# Nanobody design against an Arenibacter MepB family protein

A glutamate near the end of the target chain stands out in a site built largely from leucine, isoleucine and tyrosine. The target is a MepB family protein from Arenibacter, possibly a single domain of it, and the binder is a nanobody. All structures and binding outcomes here are computed, not measured.

Target sequence: MPIDTCDLYITKLEMEKEGQTYEACSYELGTLKVRARRSKITPKKCGQFVTVWKRDENGQTTPFKDSDSIDLLVITSCQGSLLGQFIFPKSILVEKGIIASSKNRGKRGFRVYPPWSKPMNKTAQSTQRWQKNYFIYSEK

Starting nanobody: QVQLVETGGGLVQPGGSLRLSCTASGFTGNPILMTWYRQAPGKQRELVAVIIVPADITNYTDSVRGRFTISRDNTKNMVYLQMNSLKPEDTAVYYCNVNRRRSWGQGTQVTVSS

Structure prediction before any mutation:
């Protein structure tokens, strides 16, 4: 499962037709709309990568927008025995330019840096610093 | 060990108010997702309210919306549930949870009865 749901009641769990490489699914937590993903370790770069896009009316991939029905993006990250989840509210994703708004065009994917990652460049270190405020380790 | 302690329950009349408190200790990292659940006799545990830090995004099950308010105190690692306009249907044991931990406290009993 791309999410840790052992102590929460979730509803309307659906596997998304696309994004299976990232175990994409959606569900509701109470009335909060959740999009869930599993990030992937990639060769040659620190951290992990995850896609967060949708298709528009013409079938083209596009970032999520601040007007979209999404409240949280939950990203499960794993490396060996290390496991945890980022719980990102829409507001921080808009602020950081991941979800599109009047100020930012958004992104189709981005890197996450779990606390166990050791990024070497300043940009990645800055990204890890804000992301760790949204990260929880999973219980075994 | 994560430990959760719920307090503030009691017996109240319909239309009354109670304030529940939850202290959480023994976990690493910051609390991000804080929830209140309740379980009435013979029923499944149900979500009541959630707050997500640091933006303080809140949400409630429909039966309590407008009557209950979840809040928190970062400096004391505390979560609160202010319950107003209580109804007999709110009678339950109330539990808090932090960061989706599998550990549960003993809960606090709320009884709404004339």
């Amino acid at each position: 499962m791309p999410i840790d749901t052992c102590d929460l009641y979730i509803t309307k769990l659906e596997m998304e037709k696309e994004g299976q490489t990232y175990e994409a699914c959606s569900y509701e937590l109470g009335t909060l709309k959740v999009r869930a993903r599993r990030s992937k370790i990639t060769p040659k770069k620190c951290g992990q990568f995850v896609t967060v896009w949708k298709r528009d009316e013409n079938g083209q991939t596009t970032p999520f927008k601040d007007s979209d029905s999404i409240d949280l993006l939950v990203i499960t990250s794993c490396q060996g025995s290390l496991l945890g989840q980022f719980i990102f509210p829409k507001s921080i994703l808009v602020e950081k330019g991941i979800i599109a708004s009047s100020k930012n065009r958004g992104k189709r994917g981005f890197r996450v840096y779990p606390p166990w990652s050791k990024p070497m460049n300043k940009t990645a270190q800055s990204t890890q610093r804000w992301q760790k405020n949204y990260f929880i380790y999973s219980e075994k | 060990q994560v430990q959760l302690v719920e307090t503030g329950g009691g017996l109240v009349q319909p239309g009354g108010s109670l304030r529940l408190s939850c202290t959480a200790s023994g976990f690493t990292g910051n609390p991000i997702l804080m929830t209140w659940y309740r379980q009435a006799p013979g029923k499944q545990r149900e979500l009541v309210a959630v707050i997500i830090v640091p933006a303080d995004i809140t949400n409630y099950t429909d039966s309590v919306r407008g009557r209950f308010t979840i809040s928190r105190d970062n400096t004391k690692n505390m979560v609160y549930l202010q319950m107003n306009s209580l109804k007999p249907e709110d009678t339950a044991v109330y539990y808090c949870n932090v960061n989706r931990r599998r550990s549960w406290g003993q809960g606090t009993q709320v009884t709404v009865s004339s």

Numbering runs sequentially along each chain and follows no antibody scheme. Each round edits the parent sequence, meaning the best nanobody so far.

Round 1. L33->I changes a CDR1 leucine that rests on target I87. By the model's reckoning, the variant is a far stronger binder, and it becomes the parent sequence. I33 only grazes target L29 and I136, but binder R100 gains a hydrogen bond to target Y27 and contact with I136, while contacts with target F135 and C6 lapse. The benefit is probably indirect, with the beta-branched side chain reseating nearby loops.

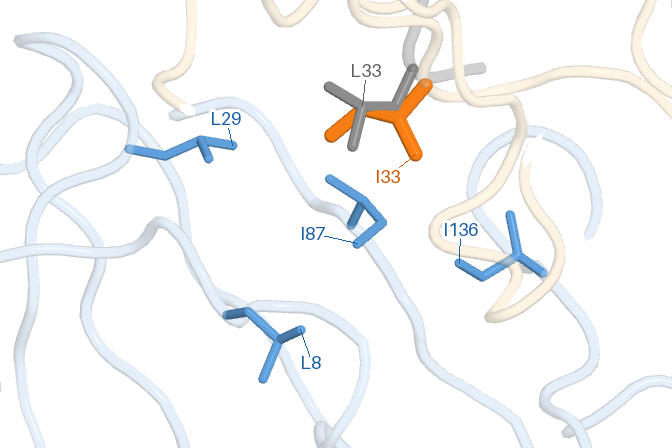
L33->I, with the old side chain gray, the new one orange, and target L8, L29, I87 and I136 blue. Here and below, any dashes link polar atoms that lie close in one sampled model; the text goes by what most predictions agree on, which may be fewer bonds.

Round 2. I33->F enlarges that lightly engaged isoleucine, and R102->L replaces a CDR3 arginine that touches target E139 and hydrogen-bonds to it through the backbone. The computed call is far worse than the parent sequence. No reliable pose emerges, and the two edits cannot be separated here.

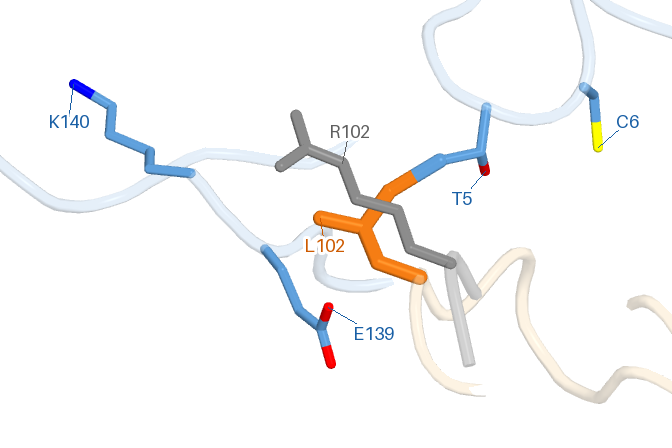
R102->L beside target T5, C6, E139 and K140.

Round 3. I32->P replaces a CDR1 side chain lying against target Y134 and I136. With this edit included, the binder is expected to fall far short of the parent sequence. The model cannot place it with confidence. Proline restricts the backbone and probably cannot reproduce isoleucine's fit.

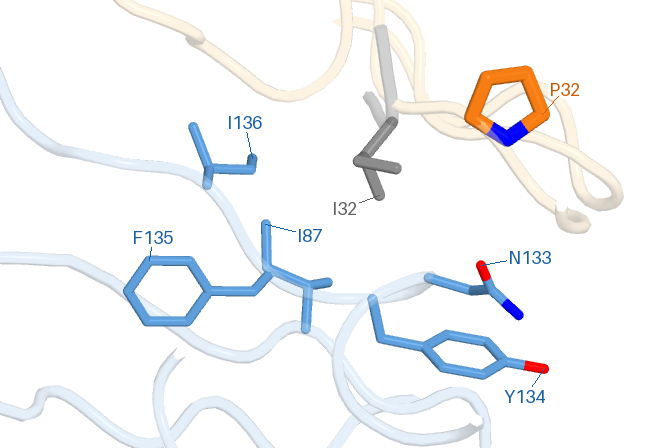
I32->P among target I87, Y134, F135 and I136.

Round 4. I52->F alters a CDR2 contact with target L72, and R101->K alters a CDR3 salt bridge to target E139. With both installed, the binder is predicted to be inferior to the parent sequence. F52 reaches target L29, L32, L72 and I87, while K101 hardly meets E139. The pose shifts, and framework Y37 and L47 lose target Y9 and L29, respectively. Extra local packing may cost contacts elsewhere, though either edit could be responsible.

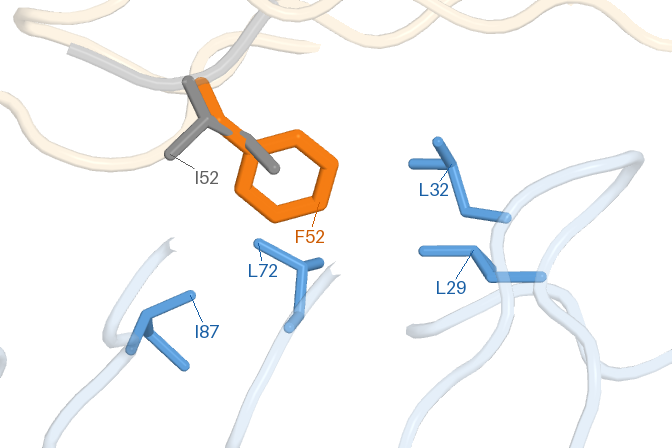
I52->F with target L29, L32, L72 and I87.

Round 5. R102->P replaces the arginine whose backbone bonds to target E139. On evaluation, modelled binding is far weaker than for the parent sequence. No dependable pose is found. Proline has no amide hydrogen and stiffens the loop, so it may disrupt that backbone pairing.

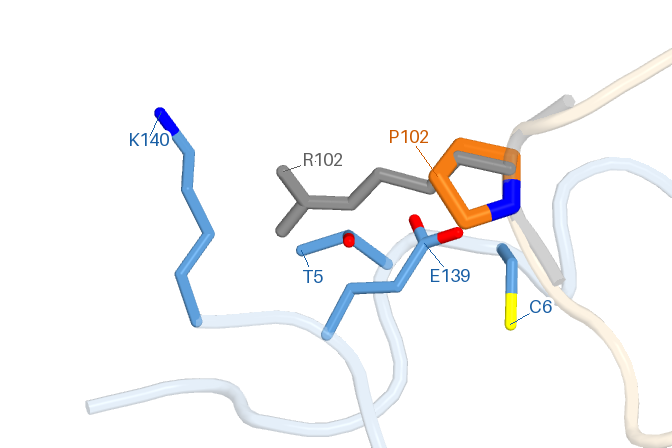
R102->P laid onto the earlier pose, near target C6, E139 and K140.

Round 6. I57->A trims a CDR2 contact with target P89, and R101->G removes a side chain paired with target E139. Checked in silico, the pair looks like a large downgrade from the parent sequence. The binding mode becomes uncertain. Lost packing or a looser CDR3 could contribute, but neither is isolated.

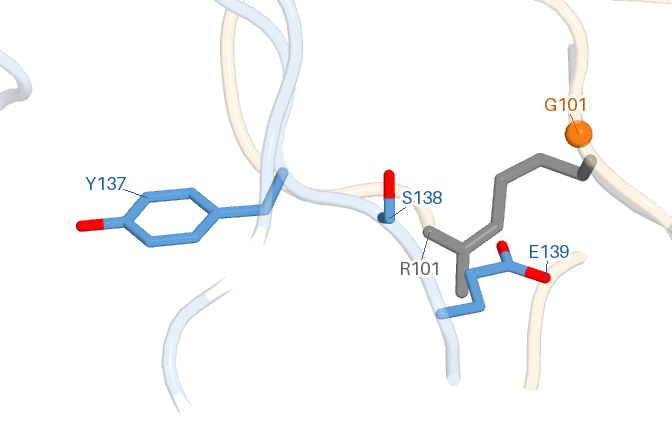
R101->G near target Y137, S138 and E139.

Round 7. I32->F puts a ring where isoleucine meets target Y134 and I136. The model rates this a much weaker binder than the parent sequence. It yields no trustworthy complex, which suggests that hydrophobicity without the matching shape is insufficient here.

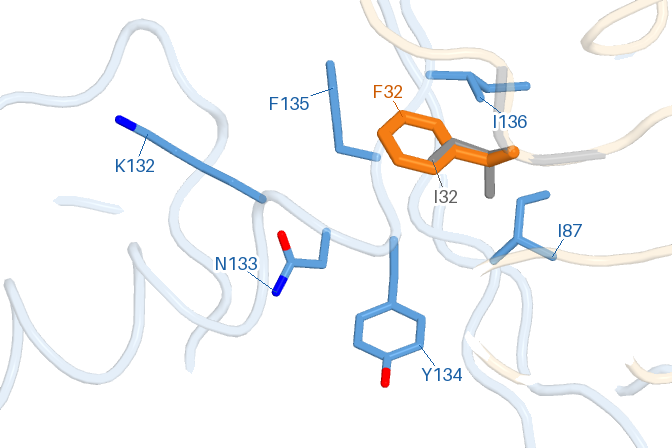
I32->F overlaid on the earlier pose, with target I87, Y134 and I136.

Round 8. I52->M changes the residue against target L72, and R102->H changes one bonded to target E139. The predicted verdict is far worse than the parent sequence. With no settled pose, contacts cannot show which edit does the damage.

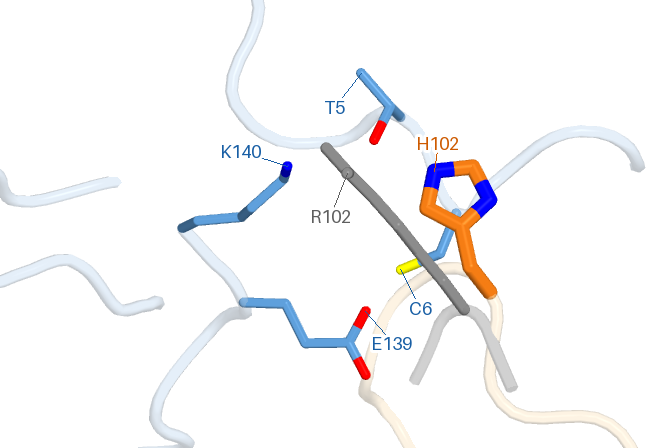
R102->H superimposed on the earlier pose, beside target C6, E139 and K140.

Round 9. R102->K keeps the positive charge of a residue that touches target E139 and lies near the like-charged K140. With lysine present, the binder is expected to underperform the parent sequence. K102 retains the backbone bond and packing with E139, but binder R100 loses its hydrogen bond to target Y27. The cost may therefore come from a small rearrangement of CDR3.

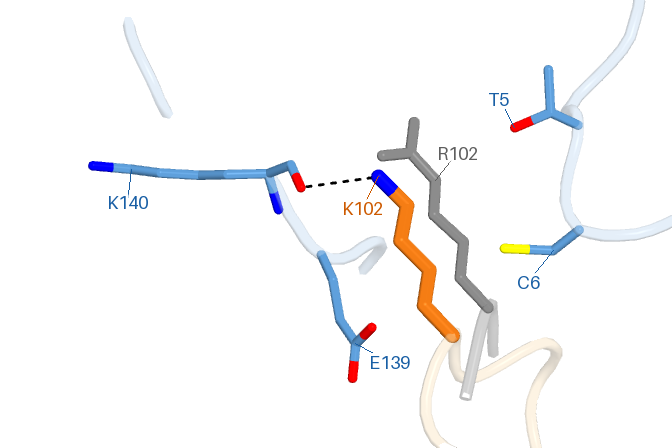
R102->K alongside target T5, C6, E139 and K140.

Round 10. P54->G removes a CDR2 ring resting on target Y134, and N99->F enlarges a CDR3 residue against target I136. With both in place, the modelled binder is greatly inferior to the parent sequence. Its placement is unresolved. Added flexibility and crowding are both plausible causes.

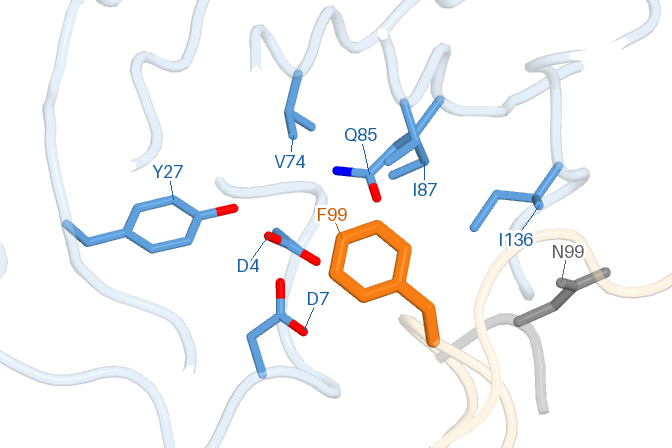
N99->F laid onto the earlier pose, among target Y27, V74, Q85, I87 and I136.

Round 11. R101->N swaps the arginine salt-bridged to target E139 for a short, neutral amide. Evaluation predicts far weaker binding than for the parent sequence. No convincing pose remains to explain why. This particular parent may depend on the salt bridge, or asparagine may disturb the loop.

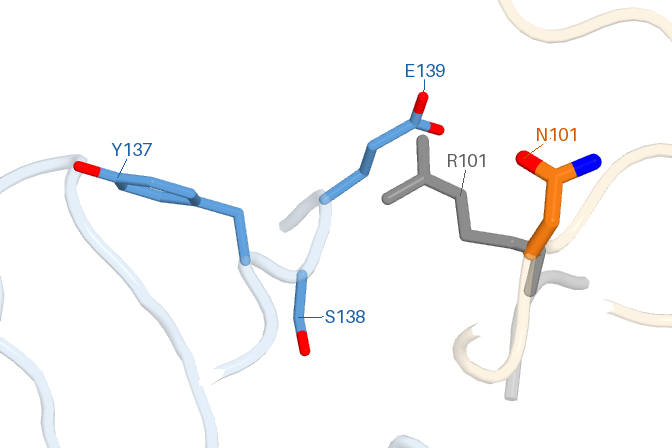
R101->N next to target Y137, S138 and E139.

Round 12. V53->A shrinks a CDR2 residue that only brushes target N133 and Y134. In silico it looks like a large upgrade, and the variant becomes the parent sequence. A53 is just as peripheral, but binder I33, I52 and R102 gain packing against target I136, I87 and C6, respectively, while binder R100 loses a salt bridge to target D7. The smaller side chain probably lets its neighbours settle onto the hydrophobic surface.

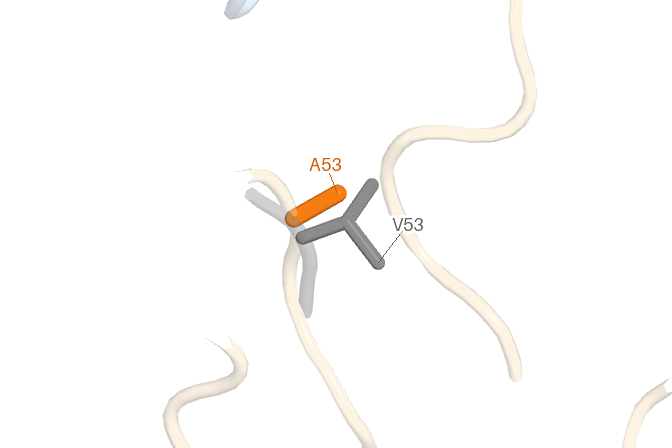
V53->A, with no target residue close enough to draw.

Round 13. P31->L changes a CDR1 residue with no lasting target contact, and S103->T changes a CDR3 residue that skims target E139. By the model's estimate this variant binds more strongly, and both edits enter the parent sequence. Neither residue gains a contact, while target I87 now meets binder I32 in place of I52. An effect on loop shape is plausible, but neither edit can be credited alone.

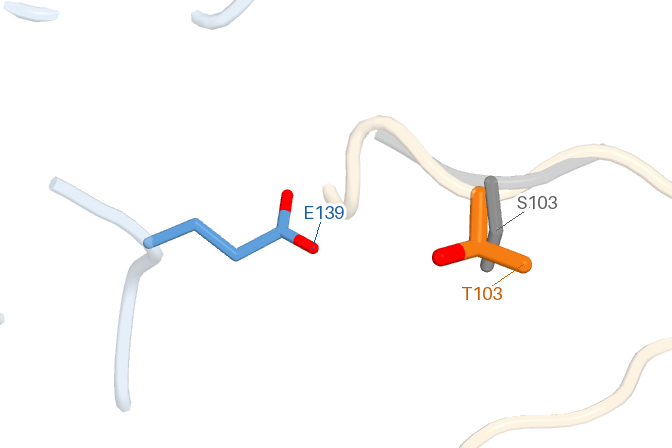
S103->T beside target E139.

Round 14. R101->S shortens the arginine that still forms a salt bridge with target E139. The computed call is no real difference, so the parent sequence stays. S101 makes only glancing contact with E139, suggesting that the bridge is dispensable in this parent. The contrast with asparagine could reflect either the side chain or the intervening edits.

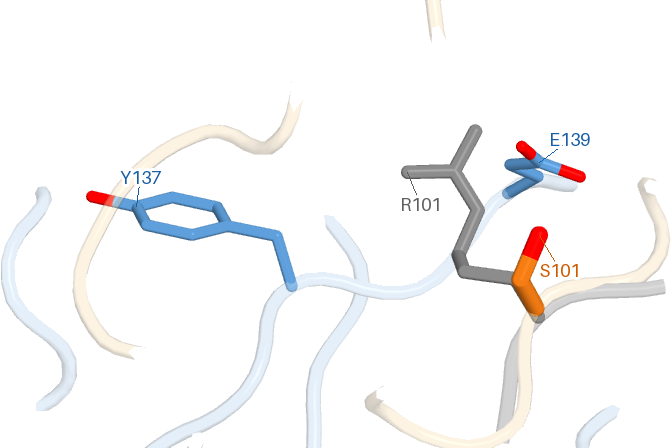
R101->S with target Y137 and E139.

Round 15. L31->I alters a binder residue with no stable contact, and A53->P alters one that lightly touches target Y134. Carrying both, the binder is expected to trail the parent sequence by a wide margin. Neither new residue engages the target steadily. Binder I33 and A55 pick up target I87 and P89, respectively, while binder T28 loses target Y137. These changes hardly explain so large a drop, though proline may strain CDR2.

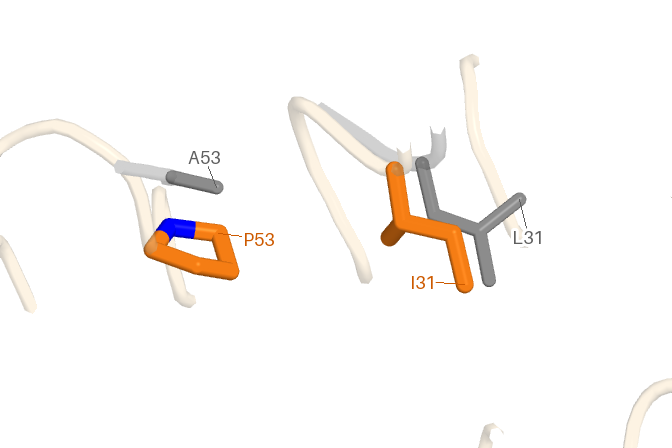
A53->P and L31->I, with no target residue near enough to show.

Round 16. R102->L, now alone, replaces an arginine that contacts target E139 and, in this parent, forms a salt bridge with target D4. With leucine installed, the binder is predicted to be about equivalent, and the parent sequence is unchanged. L102 loses the bridge but keeps the backbone bond and packing with E139, which seem to matter more than charge. This casts suspicion on I33->F in round 2, although the parent there is different.

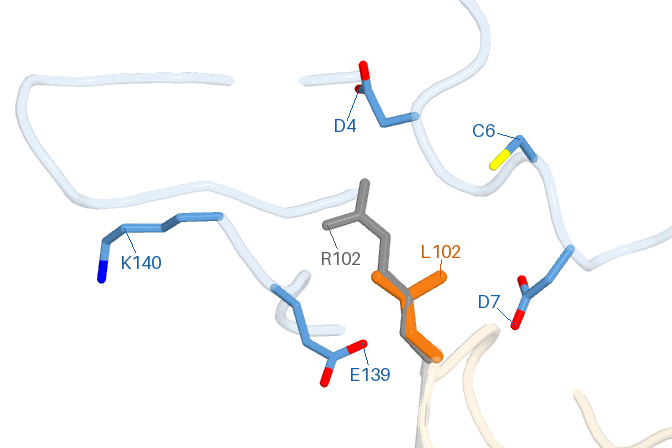
R102->L near target D4, C6, D7, E139 and K140.

Round 17. I32->L moves the branch point of a side chain nestled against target I87, Y134 and I136. Evaluated by the model, it binds more weakly than the parent sequence. The leucine keeps those partners and adds target F135, and binder I33 gains target I87, but binder T28 leaves target Y137. Isoleucine's shape may position CDR1 better as a whole.

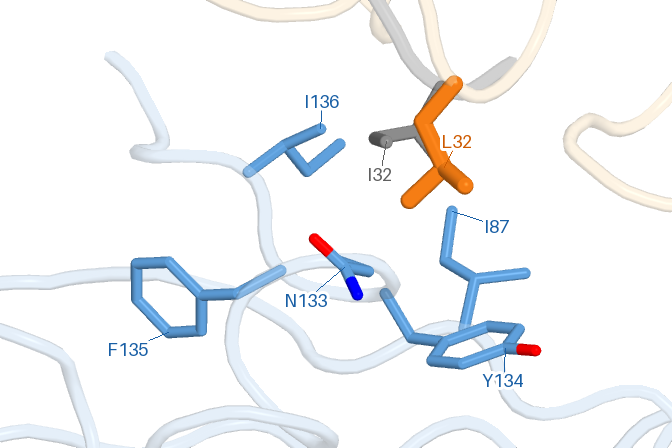
I32->L against target I87, Y134, F135 and I136.

Round 18. I32->W brings the largest side chain to the same contact with target I87, Y134 and I136. The computational check shows a severe downgrade from the parent sequence. As with phenylalanine, no credible pose results, probably because the ring does not fit.

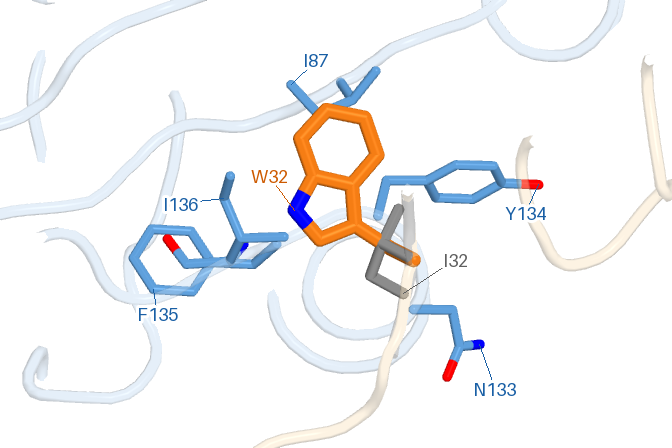
I32->W overlaid on the earlier pose, among target I87, Y134, F135 and I136.

The best design overall comes from round 13 and carries P31->L, L33->I, V53->A and S103->T. It is predicted to bind far better than the starting nanobody, with a confidently modelled interface.

Final nanobody: QVQLVETGGGLVQPGGSLRLSCTASGFTGNLIIMTWYRQAPGKQRELVAVIIAPADITNYTDSVRGRFTISRDNTKNMVYLQMNSLKPEDTAVYYCNVNRRRTWGQGTQVTVSS

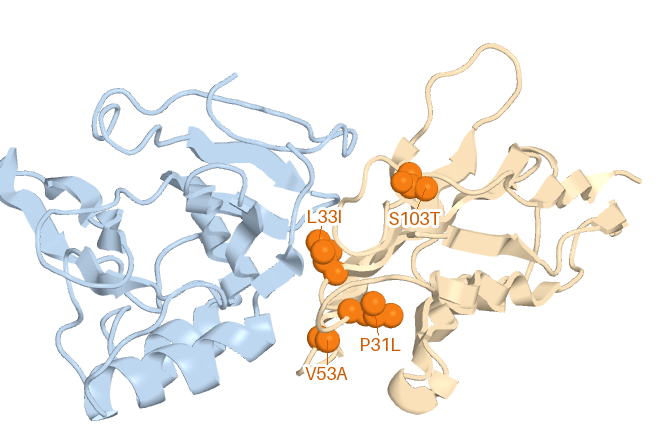
The final complex, with the target pale blue, the binder pale orange and side chains that differ from the start as orange spheres.

The predictions favor compact aliphatic side chains over the target's hydrophobic surface. Binder I32, against target I87, Y134 and I136, is the clearest case, since leucine, proline, phenylalanine and tryptophan all fare worse. Isoleucine at binder position 33 and alanine at 53 bring the largest gains, apparently by improving the fit around them. Binder I52, P54 and I57 cover target L72, Y134 and P89, respectively, and binder N99 meets target I136, although these positions are tested only in paired edits.

Around this core, the favored model keeps hydrogen bonds from binder N59 to target T31 and from binder R100 to target Y27 and Q85. Framework Y37, R45 and W104 gather on target Y9, and framework L47 meets target L29. None of these is edited, so their roles rest on the structure alone. Binder position 102 appears to need its backbone bond to target E139, with arginine or leucine serving in the final design, and position 101 there accepts arginine or serine. The predictions argue against aromatic rings at 32, proline at 32 or 102 and, at least in an earlier parent, asparagine at 101 or lysine at 102. They also caution against adding local contacts at the expense of those elsewhere in the interface.